Interviewer: The target is a transglycosylase SLT domain-containing protein from a Spirochaetales bacterium.

Target sequence: MLGALFLTACSVPEKAGTASSADAVLSLYRTPELKASVLEYFSRLTENRAIAKTILAECDRLNLPPSLAFSLAWNESKFNPLAFNRNPDSVDRGLFQLNSKTFRLSREAVYDLKTNTRHGLAFFKKIYDRTGNIADALAYYNSGIANADSPRLPASTKDYIQHILRDRQALDHGVMAWLFFSQQTMLASR

Starting minibinder: MKIADKIFFLVLDPYAKNPDDDGKKLLEEAFDLLSKIIKKNDDDDDDDINTVKLYRRILKANLEK

Predicted structure:
């Protein structure tokens, strides 16, 4: 085995803040022949089919890139729908770590997977629609500062943005590899 | 992080283009290397190590049919 290979395709530039007219993974999910394969990949990734199904359905409804949404869920809770974190004056709860001061949801509702996912992604979508920039929307989601280039942006928020964008790239790469493999196997078995 | 990024991106693309036994072995080797990186950095609320954990999940998802 020769392990030395070029990173020719792995440096996929992501244009932060560009409103996508067509996200590749979302388009593949919307393709009837590929929908089940995309769901299977994200089900394996999350180790929870209900999480994968819920996030994909909400991305479809909101026209959001799935790898971005999965990256956000990973960075907020590591795909744990029961995640809990205490802040000085509030708590963050569930898959998307919904803040108790920002979202007025009952304890039961905030831990309901569909409710948590819908509120988290809708909140992100509203910020994104207002700013037109994914990095600015992430900055606001994490820190309340809707400018990723602000000199007042906390270092922890800069790290948050960078990790989500890098993790999105990795997730995009992984689902594309999954689909190429699945297509090659299907064709070869015929 | 830079090493983990290289391990992940160097391996996954060639596997997708040539999903044969050699490519599968390369993916398995990458999984094991990332596991060693995770183990060495056991103090793990670091966002960098969480990215390495995600890379490993992605490789695992691609290894399982």
């Amino acid at each position: 085995m020769l392990g030395a290979l070029f990173l020719t395709a792995c440096s996929v530039p992501e244009k932060a803040g560009t409103a996508s007219s067509a996200d590749a993974v979302l388009s593949l999910y919307r393709t009837p022949e590929l929908k089940a394969s995309v769901l299977e990949y994200f089900s394996r990734l999350t180790e929870n089919r209900a999480i994968a199904k819920t996030i994909l359905a909400e991305c479809d409804r909101l026209n959001l890139p799935p790898s971005l949404a999965f990256s956000l869920a990973w960075n907020e809770s590591k795909f744990n729908p029961l995640a809990f974190n205490r802040n000085p004056d509030s708590v963050d709860r569930g898959l998307f770590q919904l803040n108790s001061k920002t979202f007025r949801l009952s304890r039961e509702a905030v831990y309901d997977l569909k409710t948590n996912t819908r509120h988290g992604l809708a909140f992100f979508k509203k910020i994104y629609d207002r700013t037109g920039n994914i990095a600015d929307a992430l900055a606001y989601y994490n820190s309340g500062i809707a400018n990723a280039d602000s000199p007042r942006l906390p270092a922890s928020t800069k790290d948050y943005i960078q990790h989500i964008l890098r993790d999105r790239q990795a997730l995009d790469h992984g689902v594309m590899a999954w689909l190429f493999f699945s297509q090659q196997t299907m064709l070869a078995s015929r | 992080m830079k090493i983990a990024d290289k391990i992940f991106f160097l391996v996954l693309d060639p596997y997708a283009k040539n999903p044969d036994d050699d490519g599968k072995k390369l993916l398995e080797e990458a999984f094991d290397l990332l596991s060693k990186i995770i183990k060495k950095n056991d103090d793990d609320d670091d966002d960098d190590i969480n990215t390495v954990k995600l890379y490993r999940r992605i490789l695992k998802a691609n290894l399982e049919k």

Designer: All structures here are computer models, and every effect on binding is predicted from them, not measured.

Interviewer: The first candidate is L54→Y. The binder's L54 rests against the target's W74, D167 and L171. Does the binder attach better afterward?

Designer: No, it is predicted to attach far less well. No reliable bound arrangement emerges, probably because tyrosine is too bulky for the space leucine fills.

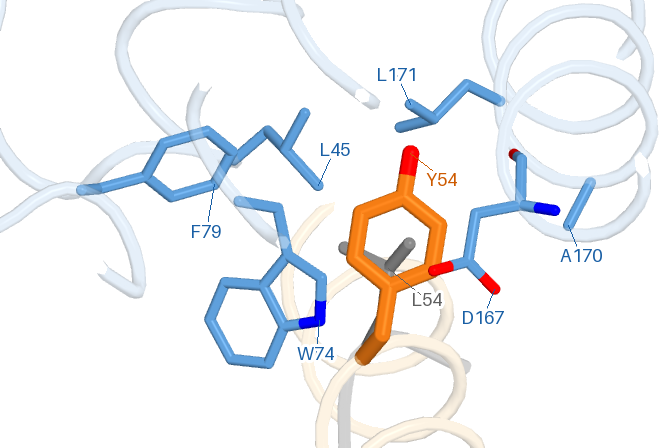
L54→Y, with the old side chain gray, the new one orange, and target residues including W74, D167 and L171 blue. The close-ups each come from a single predicted structure, whose polar contacts are dashed; the text counts only contacts that most of the models share.

Interviewer: Next, L54→E comes with A61→R, where alanine touches the target's Y41 and R44. In what direction, if any, does binding move?

Designer: Sharply downward in the prediction, with no convincing placement. Burying glutamate beside the target's acidic D167 could be costly, though arginine might also crowd alanine's spot.

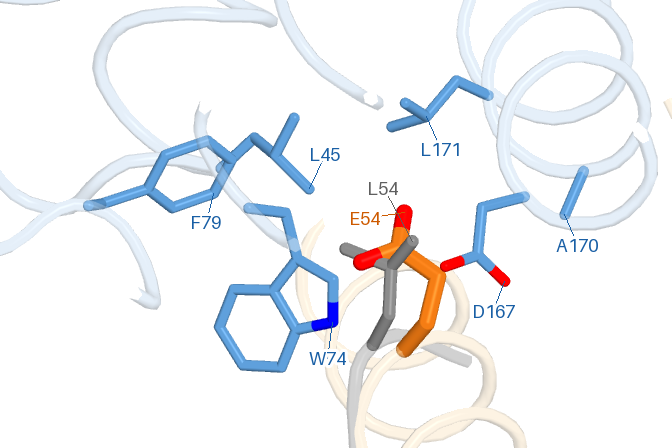
L54→E among target residues W74, D167 and L171.

Interviewer: The binder's K17 has no consistent contact with the target. True or false: K17→L would outperform the starting design.

Designer: True, it is predicted to bind better, and it becomes the current lead. Leucine meets the target's F181, and the binder's L12 gains a backbone hydrogen bond to target H173. The benefit may come from adding leucine or simply from removing lysine.

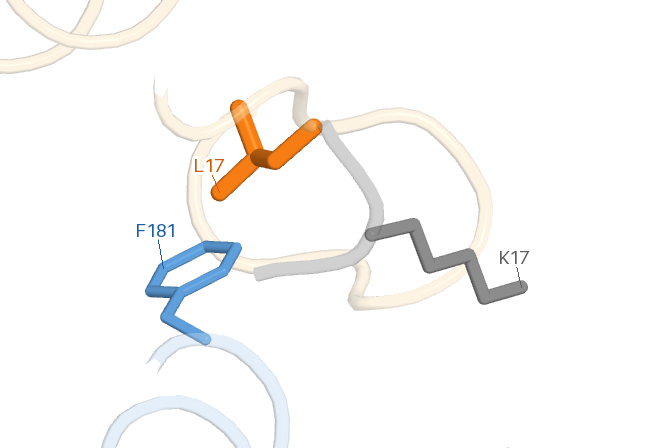
K17→L beside the target's F181.

Interviewer: Take F9→Q with N62→R. F9 lies against the target's A170 and H173, while N62 touches target W178 and hydrogen-bonds to the backbone of G174 and W178. Is attachment better?

Designer: No, the modelled attachment is far poorer, and the binder's position is uncertain. Losing an aromatic ring or forcing a long, charged side chain against the target helix could each be responsible.

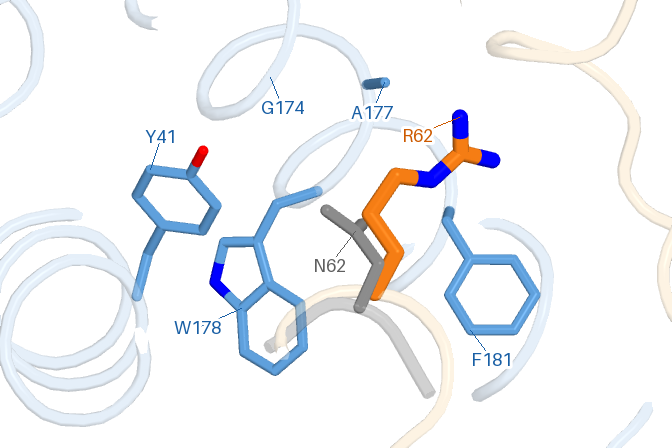
N62→R near target residues G174, W178 and F181.

Interviewer: T51 touches the target's R166 and hydrogen-bonds to its D167, and K60 forms a salt bridge with its E47. Which way would T51→Y with K60→Y move binding?

Designer: Far downward, by prediction, leaving no dependable complex. Tyrosine may not fit threonine's small site, and the second change removes the charge that pairs with E47.

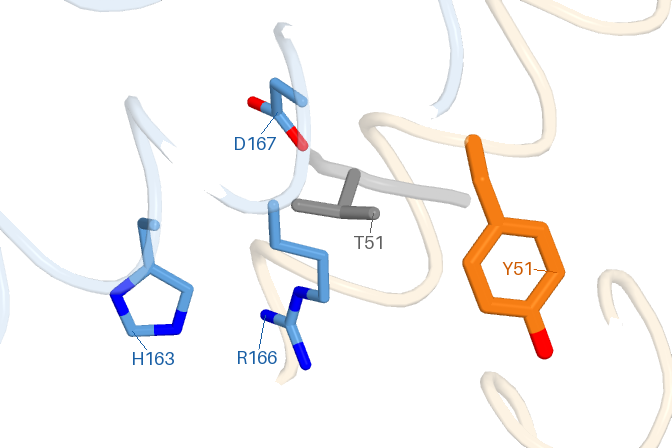
T51→Y beside target residues H163, R166 and D167.

Interviewer: True or false: T51→S alone, at that same site, would beat the current lead.

Designer: False, the two are predicted to tie, so threonine stays. Serine keeps the hydrogen bond to the target's D167 but loses the packing, suggesting that the hydroxyl is enough in this design.

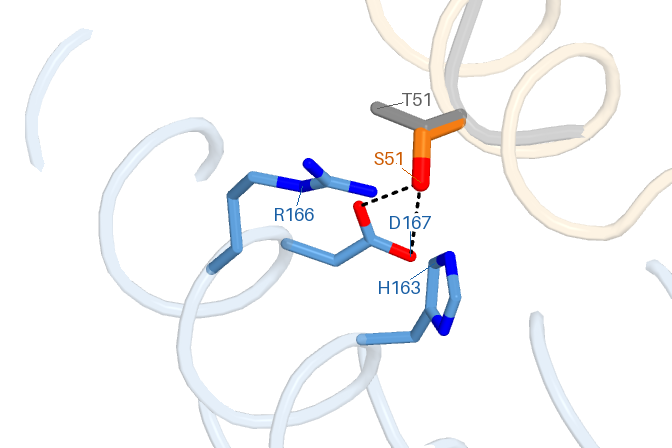
T51→S with the target's H163, R166 and D167.

Interviewer: L17→A shortens the side chain that meets the target's F181. Does the binder hold on better?

Designer: No, it is expected to hold about as before, and leucine is kept. Alanine only grazes the target's F180 and Q184, so leucine's contact seems dispensable, although a new salt bridge from binder D5 to target R166 may compensate.

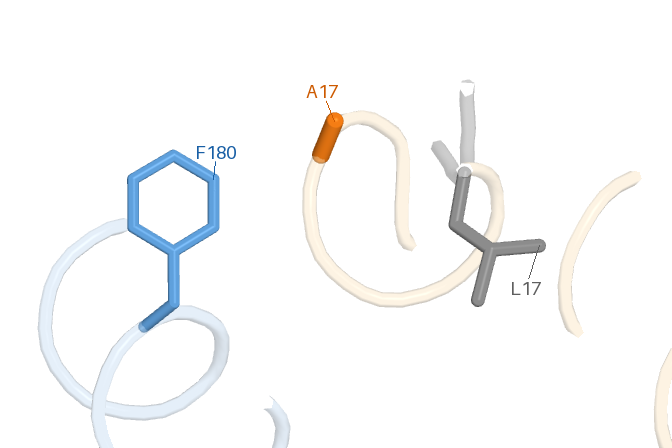
L17→A near the target's F180.

Interviewer: Now M1→Q with L12→Q. The binder's M1 just brushes target R166, while L12 sits against target H173 and A177. Where does binding go?

Designer: Steeply downward in the model. Q1 has no stable partner, Q12 still touches H173 but loses A177 and the backbone hydrogen bond, and the binder's F9 loses its contacts too. A polar side chain at position 12 plausibly loosens this hydrophobic face, but the two changes are not separated.

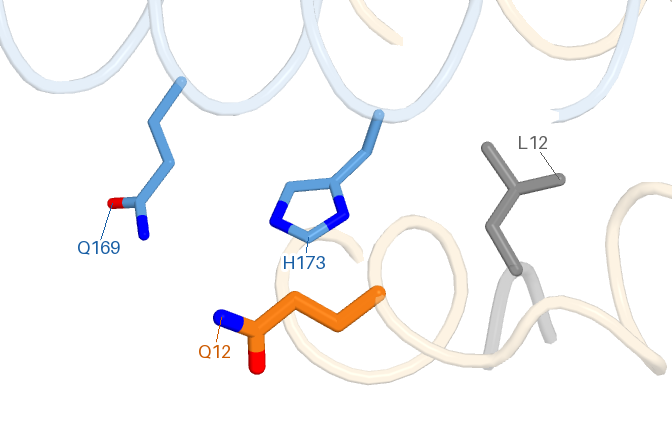
L12→Q beside target residues Q169 and H173.

Interviewer: In the current lead, Y15 touches the target's L7, and I58 its A170 and L171. True or false: Y15→N with I58→A would bind better.

Designer: False, it is predicted to fall far short. N15 makes no lasting contact, A58 hardly reaches the target, and the binder's T51 lets go of target D167. Shrinking both side chains probably leaves the interface underfilled.

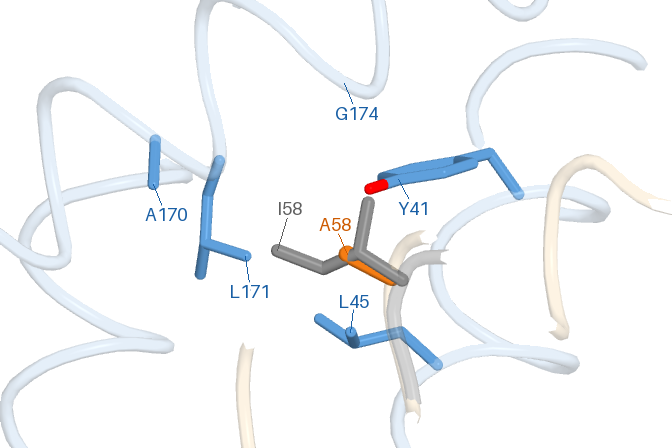
I58→A among target residues Y41, L45, A170 and L171.

Interviewer: D48 hydrogen-bonds to the target's H163 and pairs with its R166, and E64 has a backbone hydrogen bond to its R44. Do D48→K and E64→W improve attachment?

Designer: No, predicted attachment is much weaker, with no trustworthy pose. Lysine likely repels R166, though the bulky tryptophan could contribute.

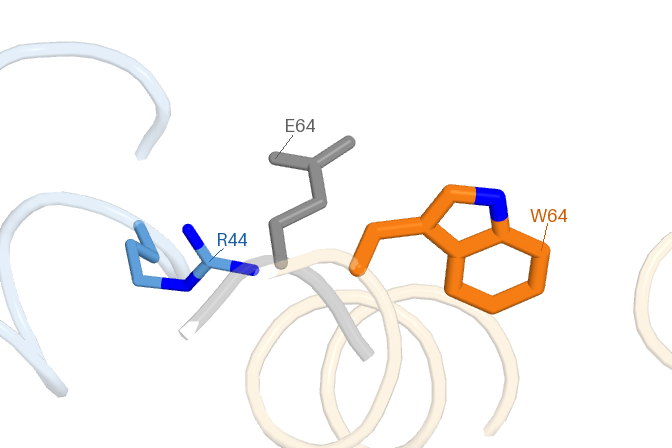
E64→W beside the target's R44.

Interviewer: Y55 leans on the target's A170. In what direction would Y55→E shift binding?

Designer: Strongly downward, and the model cannot place the binder with confidence. Glutamate is presumably a poor substitute for a ring covering a nonpolar patch.

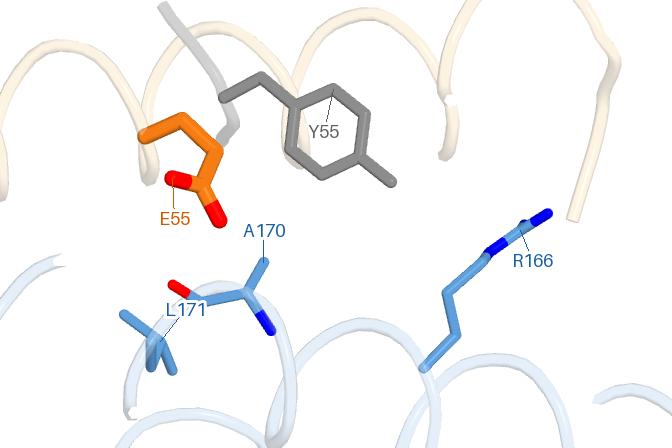
Y55→E near target residues R166, A170 and L171.

Interviewer: True or false: L17→E, putting an acid where leucine meets target F181, would outperform the current lead.

Designer: False, the prediction is a tie, and leucine stays. Glutamate only skims the target's G3, while binder D13 gains a hydrogen bond to target H173. Since leucine, alanine and glutamate fare alike, the earlier gain may owe more to losing lysine than to hydrophobic packing.

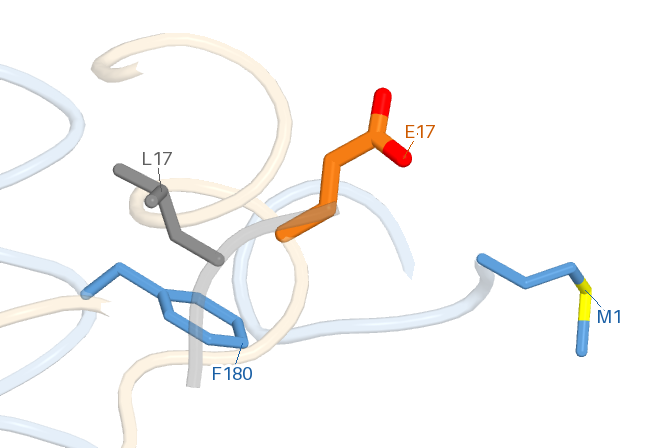
L17→E with the target's M1 and F180.

Interviewer: Consider F9→Y with D47→G. F9 contacts the target's A170 and H173, and D47 its H163. Does this candidate attach better?

Designer: Yes, it is predicted to, and both changes enter the current lead. Y9 stays against H173 and hydrogen-bonds to the backbone of A170, while G47 makes only glancing contact. The added hydroxyl may help, as may removing an acid from a very acidic stretch of the binder, so neither gets sole credit.

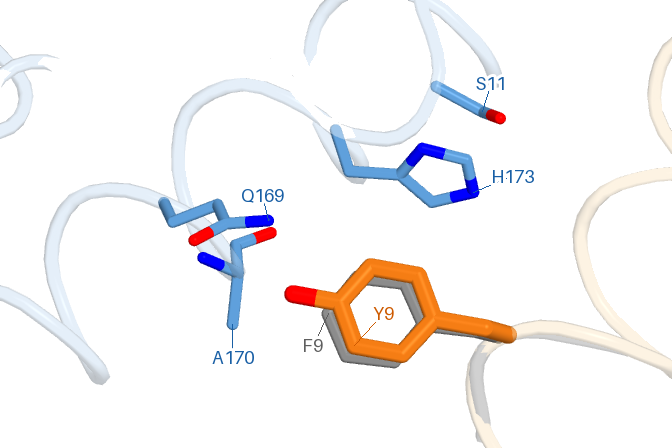
F9→Y beside target residues Q169, A170 and H173.

Interviewer: T51 now touches and hydrogen-bonds to both R166 and D167 of the target. Which way does T51→S move binding in this setting?

Designer: Far downward in the prediction, with no reliable complex, although the same change was neutral earlier. Threonine's methyl group may matter more with the flexible G47 nearby. Tolerance in one design need not carry over to another.

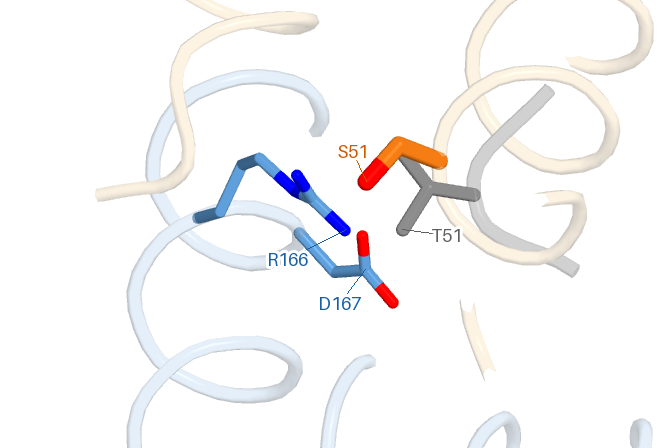
T51→S beside the target's R166 and D167.

Interviewer: D44, in a binder loop, makes a backbone hydrogen bond to the target's K78. True or false: D44→N would beat the current lead.

Designer: False, its computed binding is far worse. N44 loses that contact, and the binder's Y9 and L12 lose contacts as well. The negative charge may help hold the loop near K78, but the local contacts do not explain those distant losses.

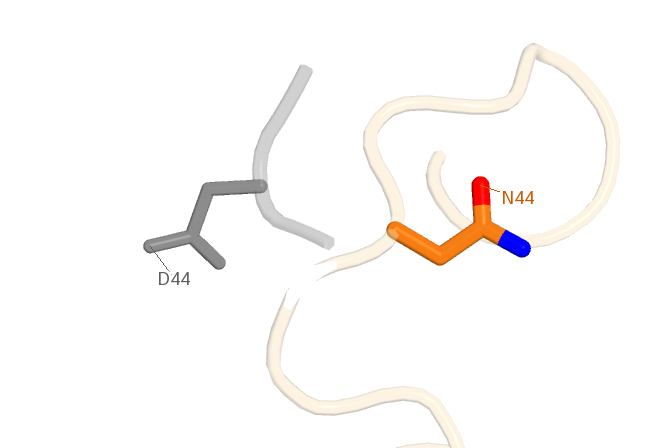
D44→N, with no target residue close enough to be drawn.

Interviewer: Next is I3→K with N62→F. I3 has no regular target partner, while N62 touches the target's W178 and hydrogen-bonds to its backbone. Is attachment better?

Designer: Yes, modelled attachment improves, and this becomes the current lead. F62 gives up the hydrogen bond but nestles against the target's A177, W178 and F181, a nonpolar patch suited to an aromatic ring. K3 stays off the interface, making F62 the likelier cause, though it is never tried alone.

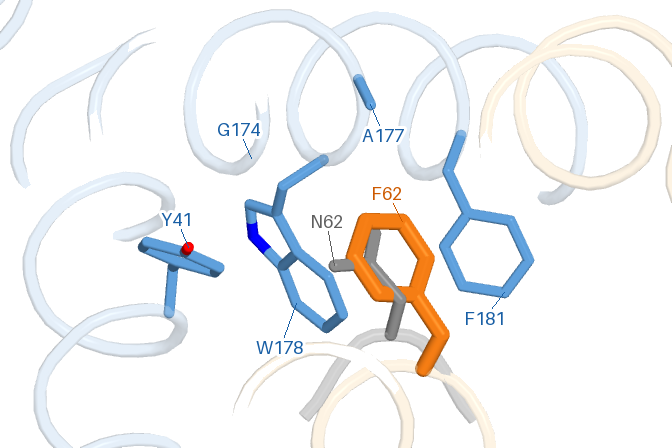
N62→F among target residues A177, W178 and F181.

Interviewer: R57 hydrogen-bonds to the backbone of the target's L45 and T46, pairs with its E47 and lies against its W74. G23 makes no persistent contact. Where would G23→T with R57→K take binding?

Designer: A long way downward, the model predicts, with no settled placement. Lysine keeps the charge but lacks arginine's flat, branched set of hydrogen-bond donors. Threonine might also disturb the binder's second helix.

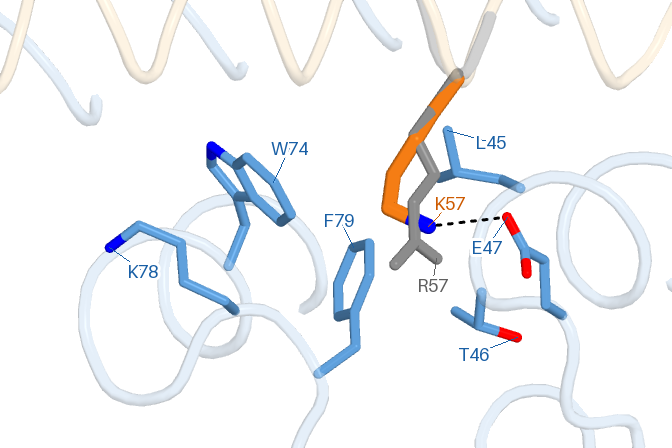
R57→K near target residues L45, T46, E47 and W74.

Interviewer: L17 now rests on the target's F180, and I58 on its A170 and L171. True or false: L17→F with I58→M would outperform the current lead.

Designer: False, they are expected to tie, so neither change is kept. Both new side chains retain the same partners, suggesting that these sites accept more than one hydrophobic shape.

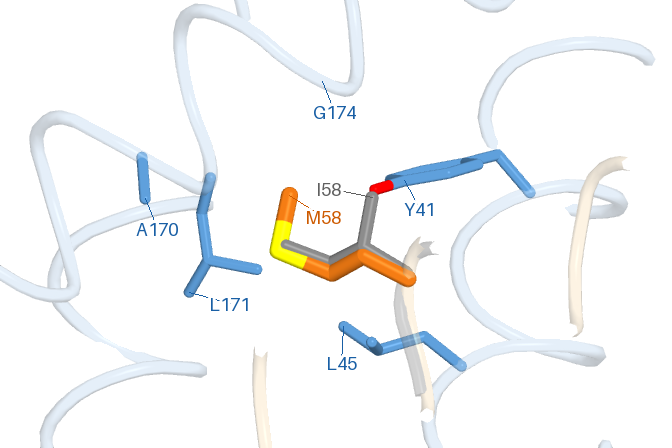
I58→M among target residues Y41, L45, A170 and L171.

Interviewer: Which design comes out best overall?

Designer: The one carrying I3→K, F9→Y, K17→L, D47→G and N62→F. It is predicted to bind far better than the start, with a confidently modelled interface.

Its sequence: MKKADKIFYLVLDPYALNPDDDGKKLLEEAFDLLSKIIKKNDDDDDGDINTVKLYRRILKAFLEK

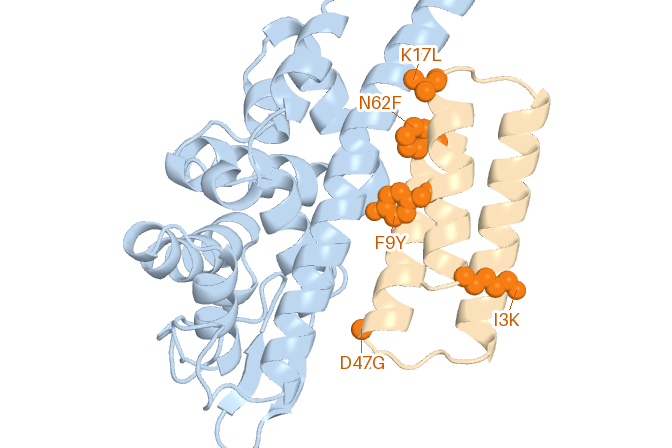
The whole final complex, with the target pale blue, the binder pale orange and side chains that differ from the start as orange spheres.

Interviewer: What does this target want from a binder?

Designer: The predictions favor hydrophobic coverage of the target helix from A170 to F181, supplied by the binder's first and third helices. That means aromatic rings at binder positions 9, 55 and 62, leucine at 12 and 54, and isoleucine or methionine at 58. Position 17 is permissive, though lysine does less well.

Around that core, they favor matched polar partners: binder D48 and T51 facing the target's H163, R166 and D167, binder R57 and K60 facing its E47, and aspartate retained at binder position 44.

They disfavor tyrosine at 54, glutamate at 55, asparagine at 44 and, once Y9 and G47 are present, serine at 51. Less directly, the paired changes argue against making the core polar, shrinking it, or reversing the charge that faces the target's R166.